# Antibody Mutations Against a Bacterial HTH hxlR-type Domain: Round-by-Round Notes

The surface at issue is a mostly helical, strongly charged face of the target, an HTH hxlR-type domain-containing protein from Bacteria. One helix contributes Arg28, Leu31 and Thr32 and runs into a loop at Gly33, Thr34 and Lys35. A longer helical stretch offers Asp83, Tyr86, Ser87, Arg89, Asp93, Lys96, Glu97 and Arg100. Strands add Glu66, Lys68, Tyr70, Glu78, Thr80 and Leu81. Proteins of this family are typically DNA-binding transcription regulators.

The binder is an antibody Fv, with heavy chain HC and light chain LC. Residues are numbered sequentially along each chain as shown. Structures and binding changes alike are computed, the latter from a structure prediction model's scoring of each variant's interface; nothing here is measured.

Target sequence: MEKKSLPKCPIEATLRMTGCKWKILIIRDLLTGTKRFGELKKSVSGITQKVLTSKLRELEEDGLIERKVYPQIPPKVEYTLTDVGYSLRPVIDCLKEWGRDYKKYTKLLERMKG

Starting antibody: VH: EVQLVQSGPELKKPGASVKVSCKASGYTFTKHVMNWVRQAPGQGLEWMGWIIASIGEPTYADDFKGRFVFSLDTSVSTAYLQISSLKAEDTAVYYCERFNFDYNWGQGTLVTVSS VL: DIQVTQSPSSLSASVGDRVTITCITSTDYDYVINWYQQKPGKVPKLLISGNSNLRPGVPSRFSGSGSGTDFTLTISSLQPEDVATYYCLQIGYLPYTFGQGTKVEIK

Co-folded model of the target and the binder:
């Protein structure tokens, strides 16, 4: 398959790299440090093992995360953000802030009906 | 194995400048963010900020915007902290830290500022 | 604006005691807390990541919990080698913020 180039529009380019709910949530959780697969499975609510595996592979291919295998028994596998991955921190913070404000709005609407 | 080896202790007068180095080995330097942490004598830890190694883009905590400058030299896998116009209250141990995998810390660099 | 207040500032307890250290954030922004141990003359060591995830090699007597604004590090049975200063660090939003530290001593 031909490797996709990034769109000229910066917003569209960002969405190409992070345009999956699961990828954004995985990045959010890795911003707090290196995680094992099981830790990510727990912290990303509702993700299946199959989807997590697929999205981690995509993030690694895109250079946003790094995977490290430790040669021990049993093998330990860890995932971490690369520095390019960490550069998404401001984007994630903005999403969190907007989402928090929106939650306040929806709670106000519910109270006005009750 | 990952190692962060910092430059030795510094004794400076007020108004001088200092540059602390943190040489990294055991990983691809340009793939990981480097953090800086300060600890004044007898005091707690303070997160100073970080630098994105691949592009040299720093982020500073509010108290460290100004006289504190993060930089790096990727050809020698080394991060730097420069402090200008030194004040007595800059006396502290300065740590570099890699916030990936093993959460590695440098050994710390004591900077002493006294008349 | 964001403050992390750690309590107590110091404590003294007997070997075998349950020790609780609390870290309170000034706002409820779903913060994530790491816990560090620093023994005298040593560099800090990460004990607990992501509120409750025990780091490999850390004794199971250490645990972390909490959400919202209240986060807790617990040592279920204090041991002599646990004499240290403990710090929380919020890593949910930039800038990251350490608590002031809690010095733990043996009676």
């Amino acid at each position: 398959m031909e490797k996709k180039s990034l769109p000229k529009c910066p917003i569209e380019a960002t969405l190409r790299m992070t345009g999956c709910k699961w990828k954004i949530l995985i990045i959010r959780d890795l911003l707090t440090g290196t995680k094992r697969f099981g830790e990510l499975k727990k912290s990303v609510s509702g993700i299946t093992q199959k989807v997590l595996t697929s999205k981690l592979r995509e993030l690694e291919e895109d250079g946003l995360i790094e995977r490290k295998v430790y040669p021990q028994i049993p093998p330990k596998v860890e995932y971490t953000l690369t520095d390019v991955g960490y550069s998404l921190r401001p984007v994630i913070d903005c999403l969190k802030e907007w989402g928090r404000d929106y939650k306040k709005y929806t709670k106000l609407l519910e109270r006005m009906k009750g | 194995e990952v190692q962060l080896v910092q430059s030795g202790p510094e004794l400076k007068k007020p108004g001088a400048s200092v540059k602390v180095s943190c040489k990294a080995s055991g990983y691809t330097f340009t793939k990981h963010v480097m953090n800086w942490v300060r600890q004044a004598p007898g005091q707690g830890l303070e997160w100073m900020g970080w630098i994105i190694a691949s592009i040299g883009e720093p982020t500073y905590a509010d108290d460290f915007k100004g006289r504190f400058v993060f930089s790096l030299d990727t050809s020698v896998s080394t991060a730097y902290l420069q402090i200008s116009s030194l004040k007595a209250e800059d006396t502290a141990v300065y740590y570099c830290e890699r916030f990936n995998f093993d959460y590695n810390w440098g050994q710390g660099t004591l900077v002493t500022v006294s008349s | 604006d964001i403050q992390v207040t750690q309590s107590p500032s110091s404590l003294s307890a007997s070997v075998g005691d349950r020790v609780t250290i609390t870290c309170i954030t000034s706002t409820d922004y779903d913060y994530v807390i790491n816990w560090y141990q620093q023994k005298p003359g040593k560099v800090p060591k990460l004990l607990i990541s992501g509120n409750s995830n025990l780091r490999p090699g850390v004794p199971s007597r250490f645990s972390g919990s909490g959400s919202g604004t209240d986060f807790t590090l617990t040592i279920s049975s204090l041991q002599p080698e646990d004499v240290a200063t403990y710090y929380c660090l919020q890593i949910g939003y930039l800038p990251y913020t350490f608590g002031q530290g809690t010095k733990v001593e043996i009676k």

The starting antibody is the first reference, and the model cannot place it on the target with confidence. Each round mutates the current reference.

## Round 1

The variant with HC aspartate 102 to isoleucine (CDR-H3) and LC tyrosine 29 to glutamate (CDR-L1) underperforms the reference in predicted binding. Neither the old nor the new residues have a trustworthy position on the target, so the contacts cannot explain the result. The reference stays as it is.

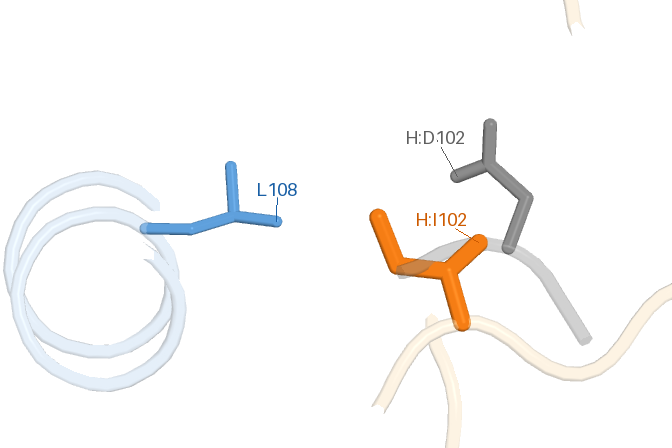
HC aspartate 102 to isoleucine near target Leu108, with the old binder laid onto the new pose; the old side chain is gray, the new one orange and the target blue. These views use one predicted model apiece and draw its polar contacts as dashes; only those that persist from model to model count as bonds in the text.

## Round 2

With HC valine 33 to serine (CDR-H1) and LC tyrosine 93 to glycine (CDR-L3) in place, predicted binding falls. Both mutations remove hydrophobic side-chain surface, but with no reliable pose before or after, any link to the loss is a guess. Neither is carried forward.

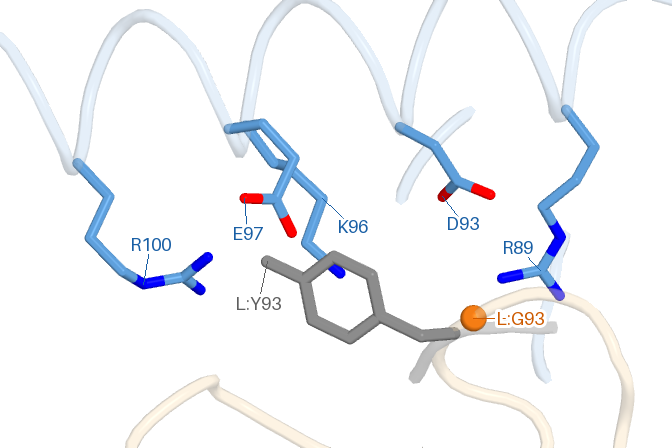
LC tyrosine 93 to glycine, with target residues Arg89, Asp93, Lys96, Glu97 and Arg100.

## Round 3

HC serine 54 to isoleucine (CDR-H2) and HC asparagine 100 to glycine (CDR-H3) are tried together; binding to the target drops, per the model. Once more the interface is too uncertain to assign contacts to either position, and the result goes unexplained. The reference is unchanged.

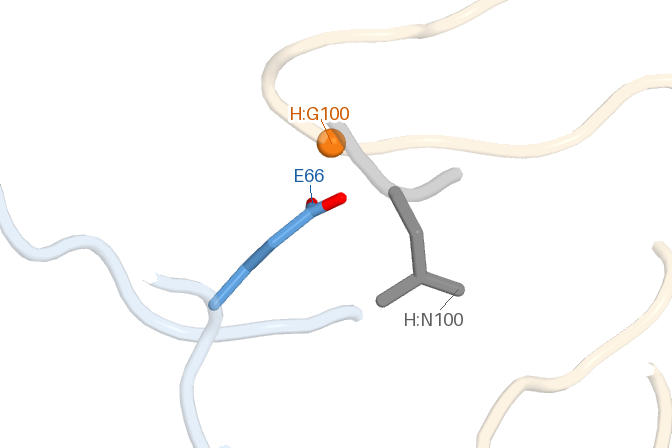
HC asparagine 100 to glycine near target Glu66, with the old binder laid onto the new pose.

## Round 4

As for HC alanine 53 to threonine (CDR-H2) with LC glycine 92 to tryptophan and LC tyrosine 93 to leucine (both CDR-L3), the binder ends up binding far better, by prediction. Contacts now become readable. LC Trp92 packs on target Arg28 and Lys96, and its backbone hydrogen-bonds to Arg89 and Lys96. LC Leu93 packs on Asp93 and Lys96, while the backbone of HC Thr53 bonds to Asp83. Tryptophan probably helps by supplying a large surface where glycine has no side chain, though the three mutations are not separated. All three enter the reference.

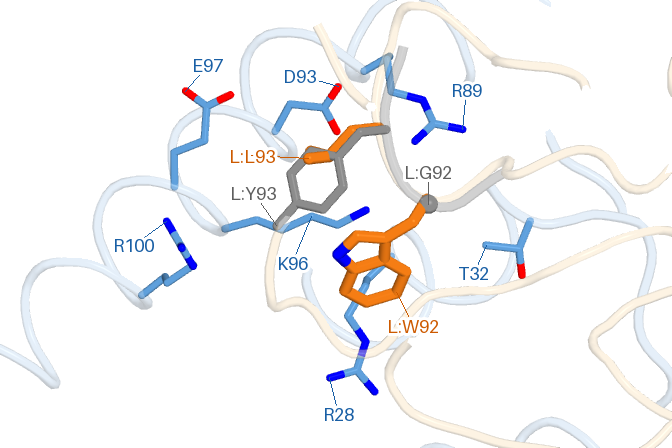
LC glycine 92 to tryptophan and LC tyrosine 93 to leucine, with target residues Arg28, Thr32, Arg89, Asp93, Lys96, Glu97 and Arg100.

## Round 5

Introducing HC histidine 32 to lysine (CDR-H1) and LC threonine 27 to tyrosine (CDR-L1) is predicted to lower binding to the target. Locally, both look favorable: Lys32 turns a hydrogen bond with target Glu66 into a salt bridge, and Tyr27 packs on Arg100, which Thr27 only grazes. Elsewhere, HC Asn100 loses its hydrogen bonds to Thr80 and the Leu81 backbone, and HC Phe101 loses its packing on Glu66. Those CDR-H3 losses may outweigh the gains. The reference keeps His32 and Thr27.

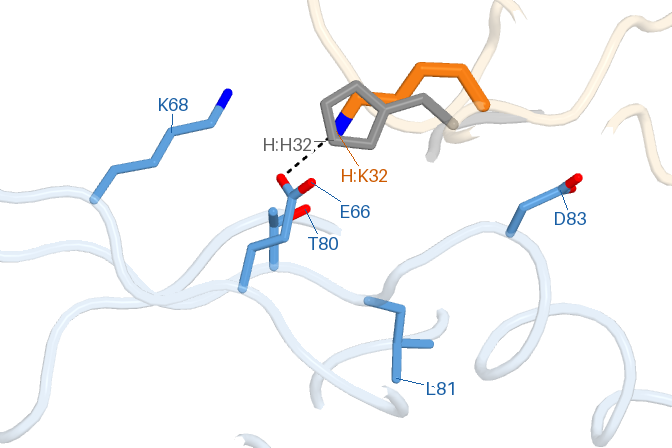
HC histidine 32 to lysine, with target residues Glu66, Lys68, Thr80, Leu81 and Asp83.

## Round 6

The variant with HC threonine 53 to alanine and LC tryptophan 92 to glycine falls far short of the reference in predicted binding. In the reference, Thr53 holds Asp83 through its backbone, and Trp92 covers Arg28 and Lys96. In the variant, the model no longer finds a dependable pose. Losing the tryptophan's bulk is a likely contributor, but the pair cannot be split. Thr53 and Trp92 remain.

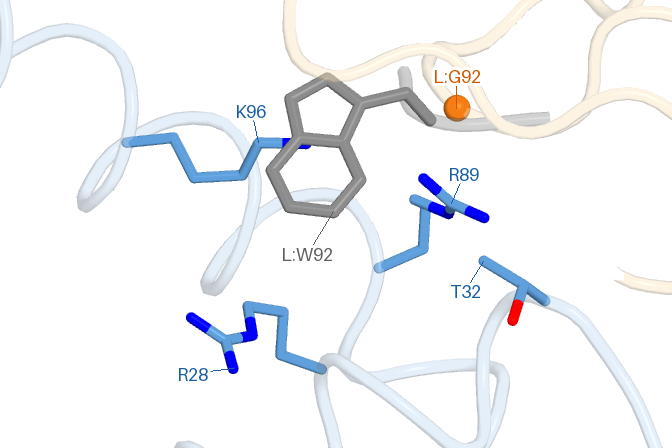
LC tryptophan 92 to glycine, with target residues Arg28, Thr32, Arg89 and Lys96.

## Round 7

With HC tryptophan 50 to glutamine (CDR-H2) and LC aspartate 28 to glutamate (CDR-L1) in place, predicted binding falls sharply. Trp50 packs on target Tyr86 and Arg89; Gln50 has no lasting contact. LC residue 28 keeps its backbone hydrogen bond to Arg100 either way. The loss therefore fits best with swapping an aromatic ring for a smaller polar chain at HC 50, although new hydrogen bonds to Asp83 appear nearby. Neither mutation is kept.

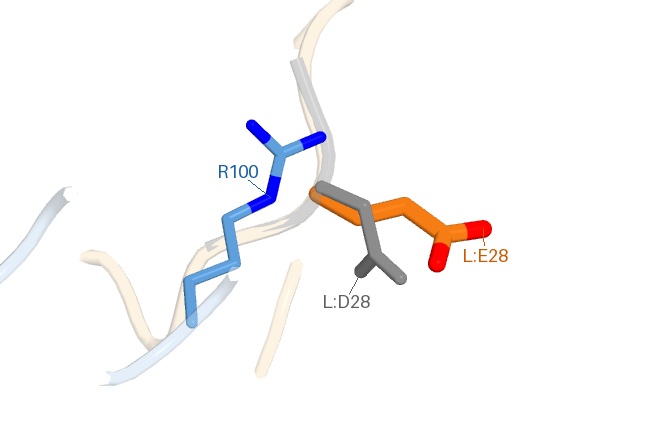
LC aspartate 28 to glutamate, with target residue Arg100.

## Round 8

HC valine 33 to threonine (CDR-H1), HC phenylalanine 99 to glycine and HC tyrosine 103 to serine (both CDR-H3) are tried together; binding drops by a large margin, per the model. Beforehand, Val33 packs on Asp83 and Tyr86, the Phe99 backbone bonds to Tyr86, and the Tyr103 side chain bonds to the Thr34 backbone. Afterward there is no pose to rely on. Removing two aromatic side chains plausibly weakens the loop, but no single mutation can be blamed. The reference stands.

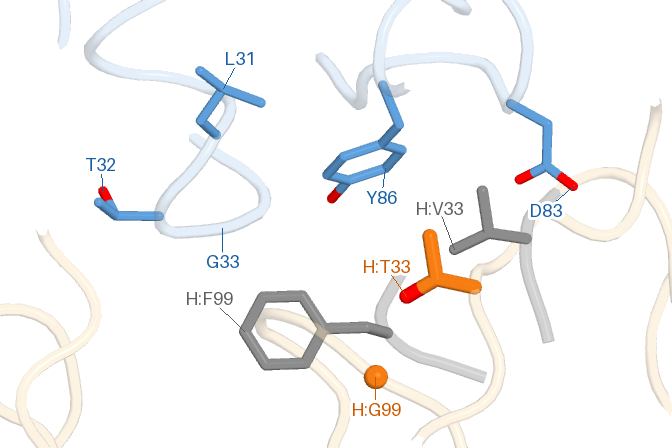
HC valine 33 to threonine and HC phenylalanine 99 to glycine, with target residues Leu31, Thr32, Gly33, Asp83 and Tyr86.

## Round 9

As for HC threonine 53 to asparagine with HC tyrosine 103 to phenylalanine, the binder ends up binding worse, by prediction. Asn53 only brushes Asp83, without the backbone hydrogen bond of Thr53. Phe103 merely grazes Gly33, and the side-chain bond to the Thr34 backbone is gone. Phenylalanine has no hydroxyl, which probably accounts for that missing bond. Thr53 and Tyr103 stay.

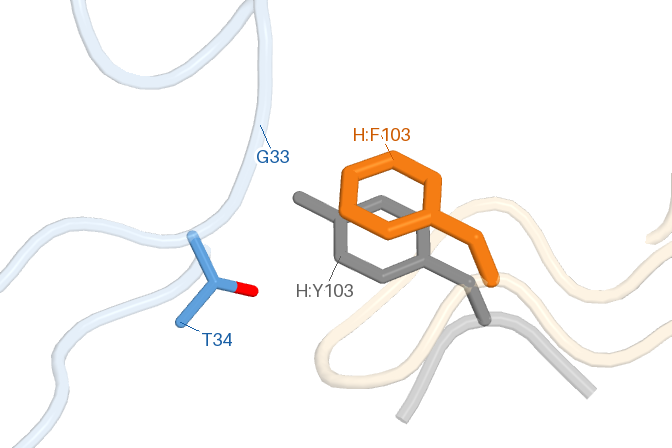
HC tyrosine 103 to phenylalanine, with target residues Gly33 and Thr34.

## Round 10

Introducing HC tyrosine 103 to serine and LC tryptophan 92 to tyrosine is predicted to lower binding to the target greatly. The reference links Tyr103 to the Thr34 backbone and sets Trp92 against Arg28 and Lys96; the variant has no confidently modelled interface. Both replacements are smaller than the originals, which may matter, but their effects are not separated. The reference is retained.

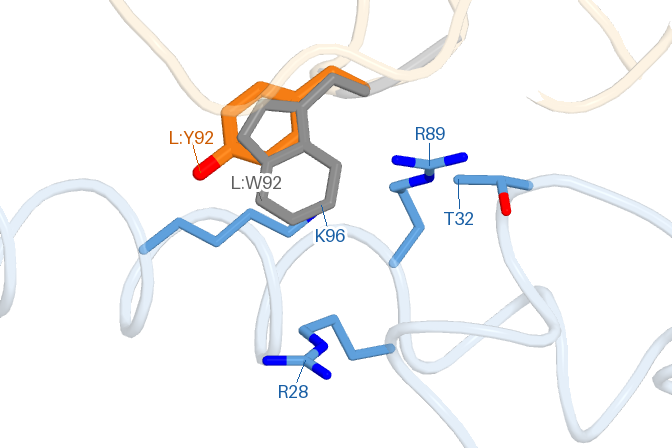
LC tryptophan 92 to tyrosine, the variant laid onto the earlier design's pose, with target residues Arg28, Thr32, Arg89 and Lys96.

## Round 11

The variant with HC phenylalanine 99 to leucine, LC leucine 93 to aspartate and LC leucine 94 to arginine falls far below the reference in predicted binding. LC Leu93 packs on target Asp93 and Lys96; LC Leu94 packs on Arg89 and bonds to Asp93 through its backbone. The new charges would approach like charges, aspartate near Asp93 and arginine near Arg89, a plausible reason for the lost pose. HC Phe99 changes too, so the blame remains shared. None is adopted.

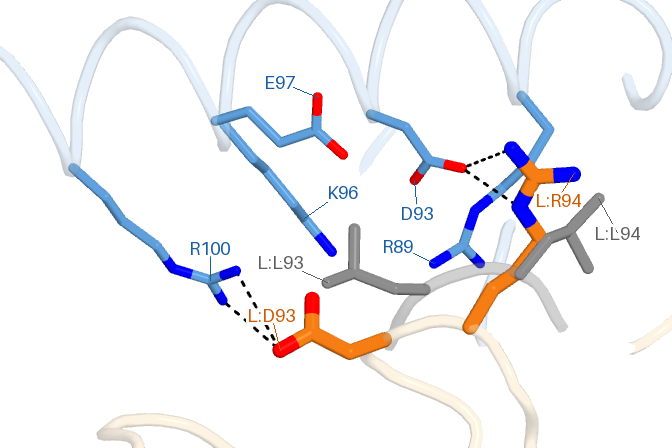
LC leucine 93 to aspartate and LC leucine 94 to arginine, with target residues Arg89, Asp93, Lys96, Glu97 and Arg100.

## Round 12

With HC lysine 31 to arginine (CDR-H1) and LC tryptophan 92 to glycine in place, predicted binding falls steeply, and the pose becomes unreliable. HC Lys31 meets Asp83 backbone to backbone, and arginine preserves its positive charge. The removal of Trp92's packing surface is thus the likelier cause, though not an isolated one. The reference does not change.

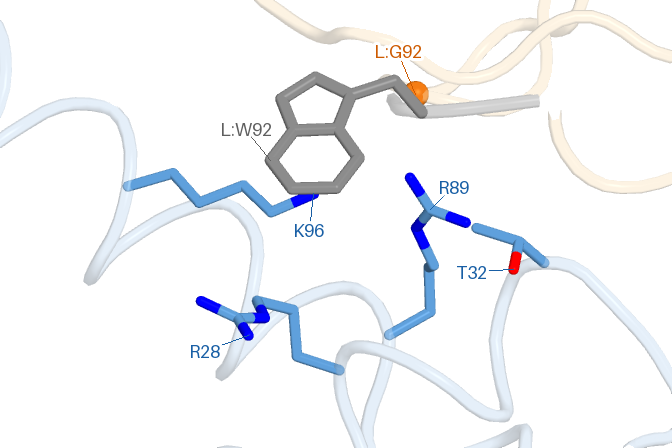
LC tryptophan 92 to glycine, with target residues Arg28, Thr32, Arg89 and Lys96.

## Round 13

HC tryptophan 50 to tyrosine and HC isoleucine 52 to leucine (both CDR-H2) are tried together; binding to the target rises, per the model. Tyr50 still packs on Tyr86 but gives up Arg89. Leu52 keeps Asp83 and Ser87 and adds Tyr86. HC Thr53 gains a further hydrogen bond to Asp83, while LC Ile91 loses its backbone bond to Arg89. Tyrosine keeps an aromatic ring against Tyr86, which may be why position 50 tolerates it. Both mutations join the reference.

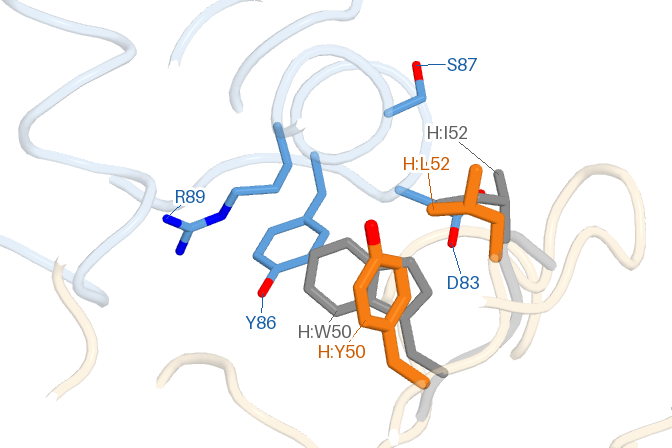
HC tryptophan 50 to tyrosine and HC isoleucine 52 to leucine, with target residues Asp83, Tyr86, Ser87 and Arg89.

## Round 14

As for HC phenylalanine 101 to isoleucine (CDR-H3) with LC proline 56 to leucine (CDR-L2), the binder ends up binding worse, by prediction. Phe101 packs across Thr34, Glu66, Lys68, Glu78 and Thr80, and its backbone bonds to Thr34. Ile101 keeps only Thr80. LC residue 56 has no stable contact in either form, so the smaller, non-aromatic isoleucine is the likelier source of the loss. Phe101 and Pro56 are retained.

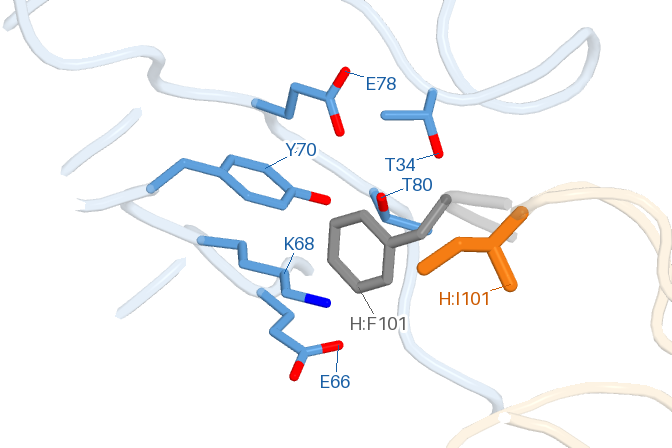
HC phenylalanine 101 to isoleucine, with target residues Thr34, Glu66, Lys68, Tyr70, Glu78 and Thr80.

## Round 15

Introducing LC isoleucine 91 to valine and LC leucine 93 to methionine (both CDR-L3) is predicted to raise binding to the target. Val91 packs on Thr32 just as Ile91 does. Met93 keeps Asp93 and Lys96 and also reaches Glu97, plausibly because its side chain is longer. LC Tyr29 gains a hydrogen bond to Arg100 as well. The contacts point toward Met93, without proving its share. Both mutations are carried forward.

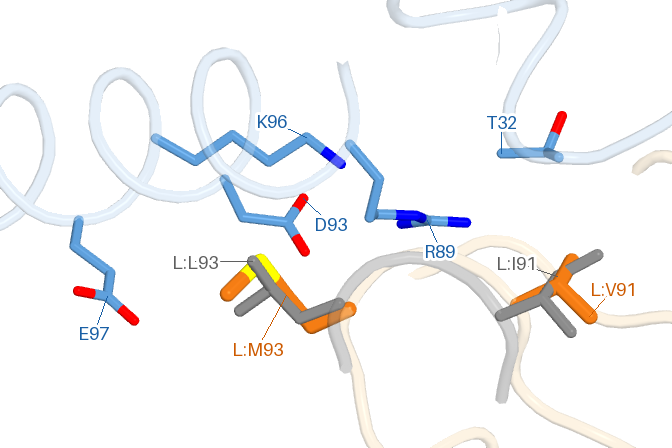
LC isoleucine 91 to valine and LC leucine 93 to methionine, with target residues Thr32, Arg89, Asp93, Lys96 and Glu97.

## Round 16

The variant with HC phenylalanine 101 to alanine, HC tyrosine 103 to arginine and LC glycine 50 to glutamate (CDR-L2) trails the reference by a wide margin in predicted binding. Ala101 retains Thr34 but drops the strand contacts, and Arg103 finds no stable partner. LC Glu50 gains a salt bridge with Lys35 and contacts with Thr32. That gain evidently does not compensate, perhaps because so much aromatic surface is lost in CDR-H3. All three are set aside.

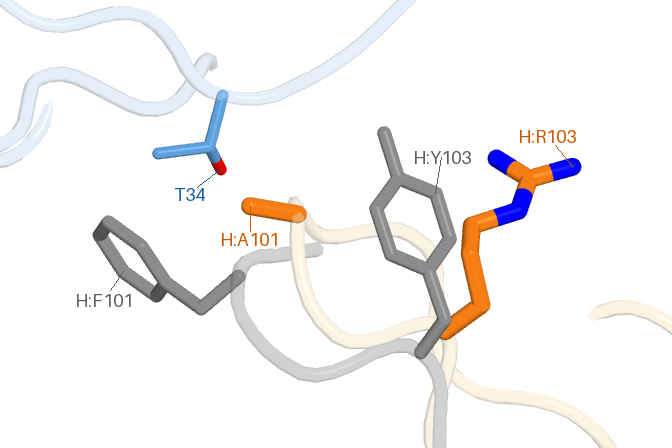
HC phenylalanine 101 to alanine and HC tyrosine 103 to arginine near target Thr34, with the old binder laid onto the new pose.

## Round 17

With LC tryptophan 92 to glycine and LC methionine 93 to tyrosine in place, predicted binding falls by a large amount. Gly92 keeps a backbone bond to Lys96 but loses the packing on Arg28 and Lys96. Tyr93 gains a hydrogen bond to Arg100 yet gives up Asp93 and Glu97. HC Tyr50 and HC Phe99 also lose their packing. Glycine's missing side chain probably contributes, in a share that cannot be fixed. Trp92 and Met93 stay.

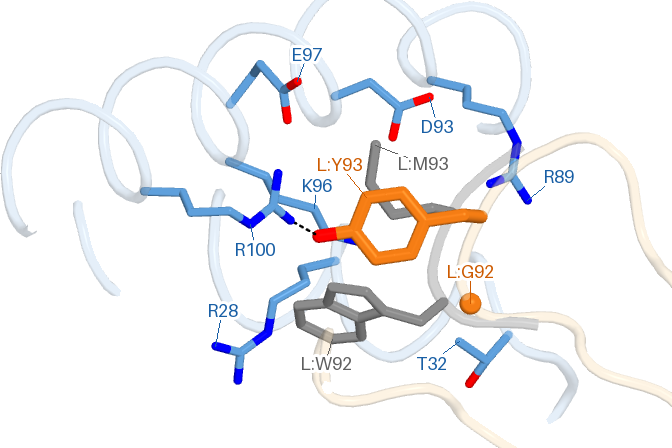
LC tryptophan 92 to glycine and LC methionine 93 to tyrosine, with target residues Arg28, Thr32, Arg89, Asp93, Lys96, Glu97 and Arg100.

## Round 18

HC tyrosine 103 to tryptophan and LC tyrosine 29 to asparagine are tried together; binding to the target drops, per the model. Trp103 packs on Gly33 and Thr34 but lacks tyrosine's side-chain bond to the Thr34 backbone. LC Asn29 scarcely meets Arg100, whereas Tyr29 packs on Lys96 and Arg100. Asparagine's smaller, non-aromatic side chain likely offers less to pack. The reference again keeps both tyrosines.

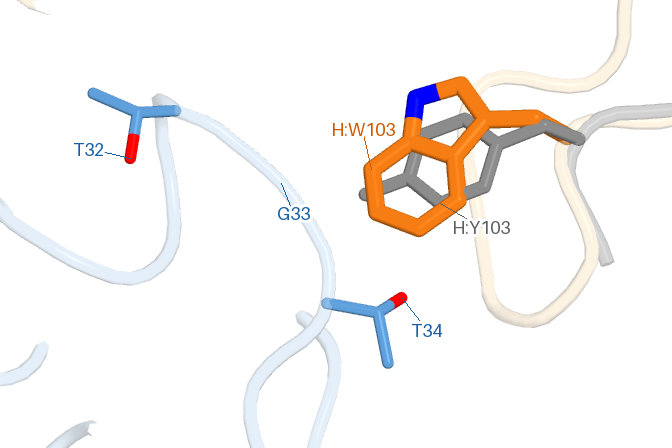
HC tyrosine 103 to tryptophan, with target residues Thr32, Gly33 and Thr34.

## The Resulting Antibody

The best predicted binder is the reference set in round 15. It differs from the start by HC Tyr50, Leu52 and Thr53 and by LC Val91, Trp92 and Met93, and its modelled interface is confident and predicted to be far stronger.

Final antibody: VH: EVQLVQSGPELKKPGASVKVSCKASGYTFTKHVMNWVRQAPGQGLEWMGYILTSIGEPTYADDFKGRFVFSLDTSVSTAYLQISSLKAEDTAVYYCERFNFDYNWGQGTLVTVSS VL: DIQVTQSPSSLSASVGDRVTITCITSTDYDYVINWYQQKPGKVPKLLISGNSNLRPGVPSRFSGSGSGTDFTLTISSLQPEDVATYYCLQVWMLPYTFGQGTKVEIK

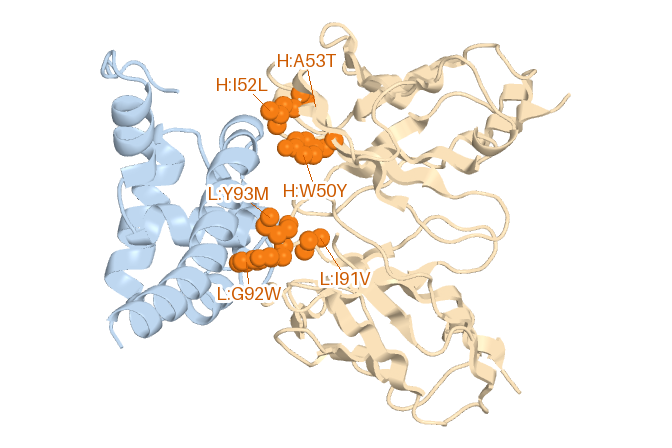
The whole final complex, with the target pale blue, the binder pale orange and the side chains that differ from the start shown as orange spheres.

## What This Target Wants from a Binder

The predictions favor a large aromatic side chain at LC 92, against Arg28 and Lys96. Tryptophan is the choice there: glycine and tyrosine each accompany large predicted losses, though always alongside another mutation. Next to it, LC 93 favors a flexible hydrophobic chain, with leucine and then methionine appearing in the improved designs. Aspartate there risks repulsion from target Asp93. LC Leu94 suits Arg89, where a positive charge looks unwise.

On the heavy chain, position 50 favors an aromatic ring against Tyr86, and leucine at 52 fits beside it. Thr53 and Ser54 hold Asp83. In CDR-H3, Phe101 spans the strands and Tyr103 hydrogen-bonds to the Thr34 backbone; every replacement tried at either position comes with a predicted loss, again in combination. LC Asp28 and Tyr29 suit the positive Arg100.

The main thing to avoid is trading this aromatic and hydrophobic core for isolated polar gains. New salt bridges to Glu66 or Lys35 do not rescue variants that lose CDR-H3 contacts. Because no mutation is tested alone, these remain preferences of the model, awaiting single-mutation tests and measurement.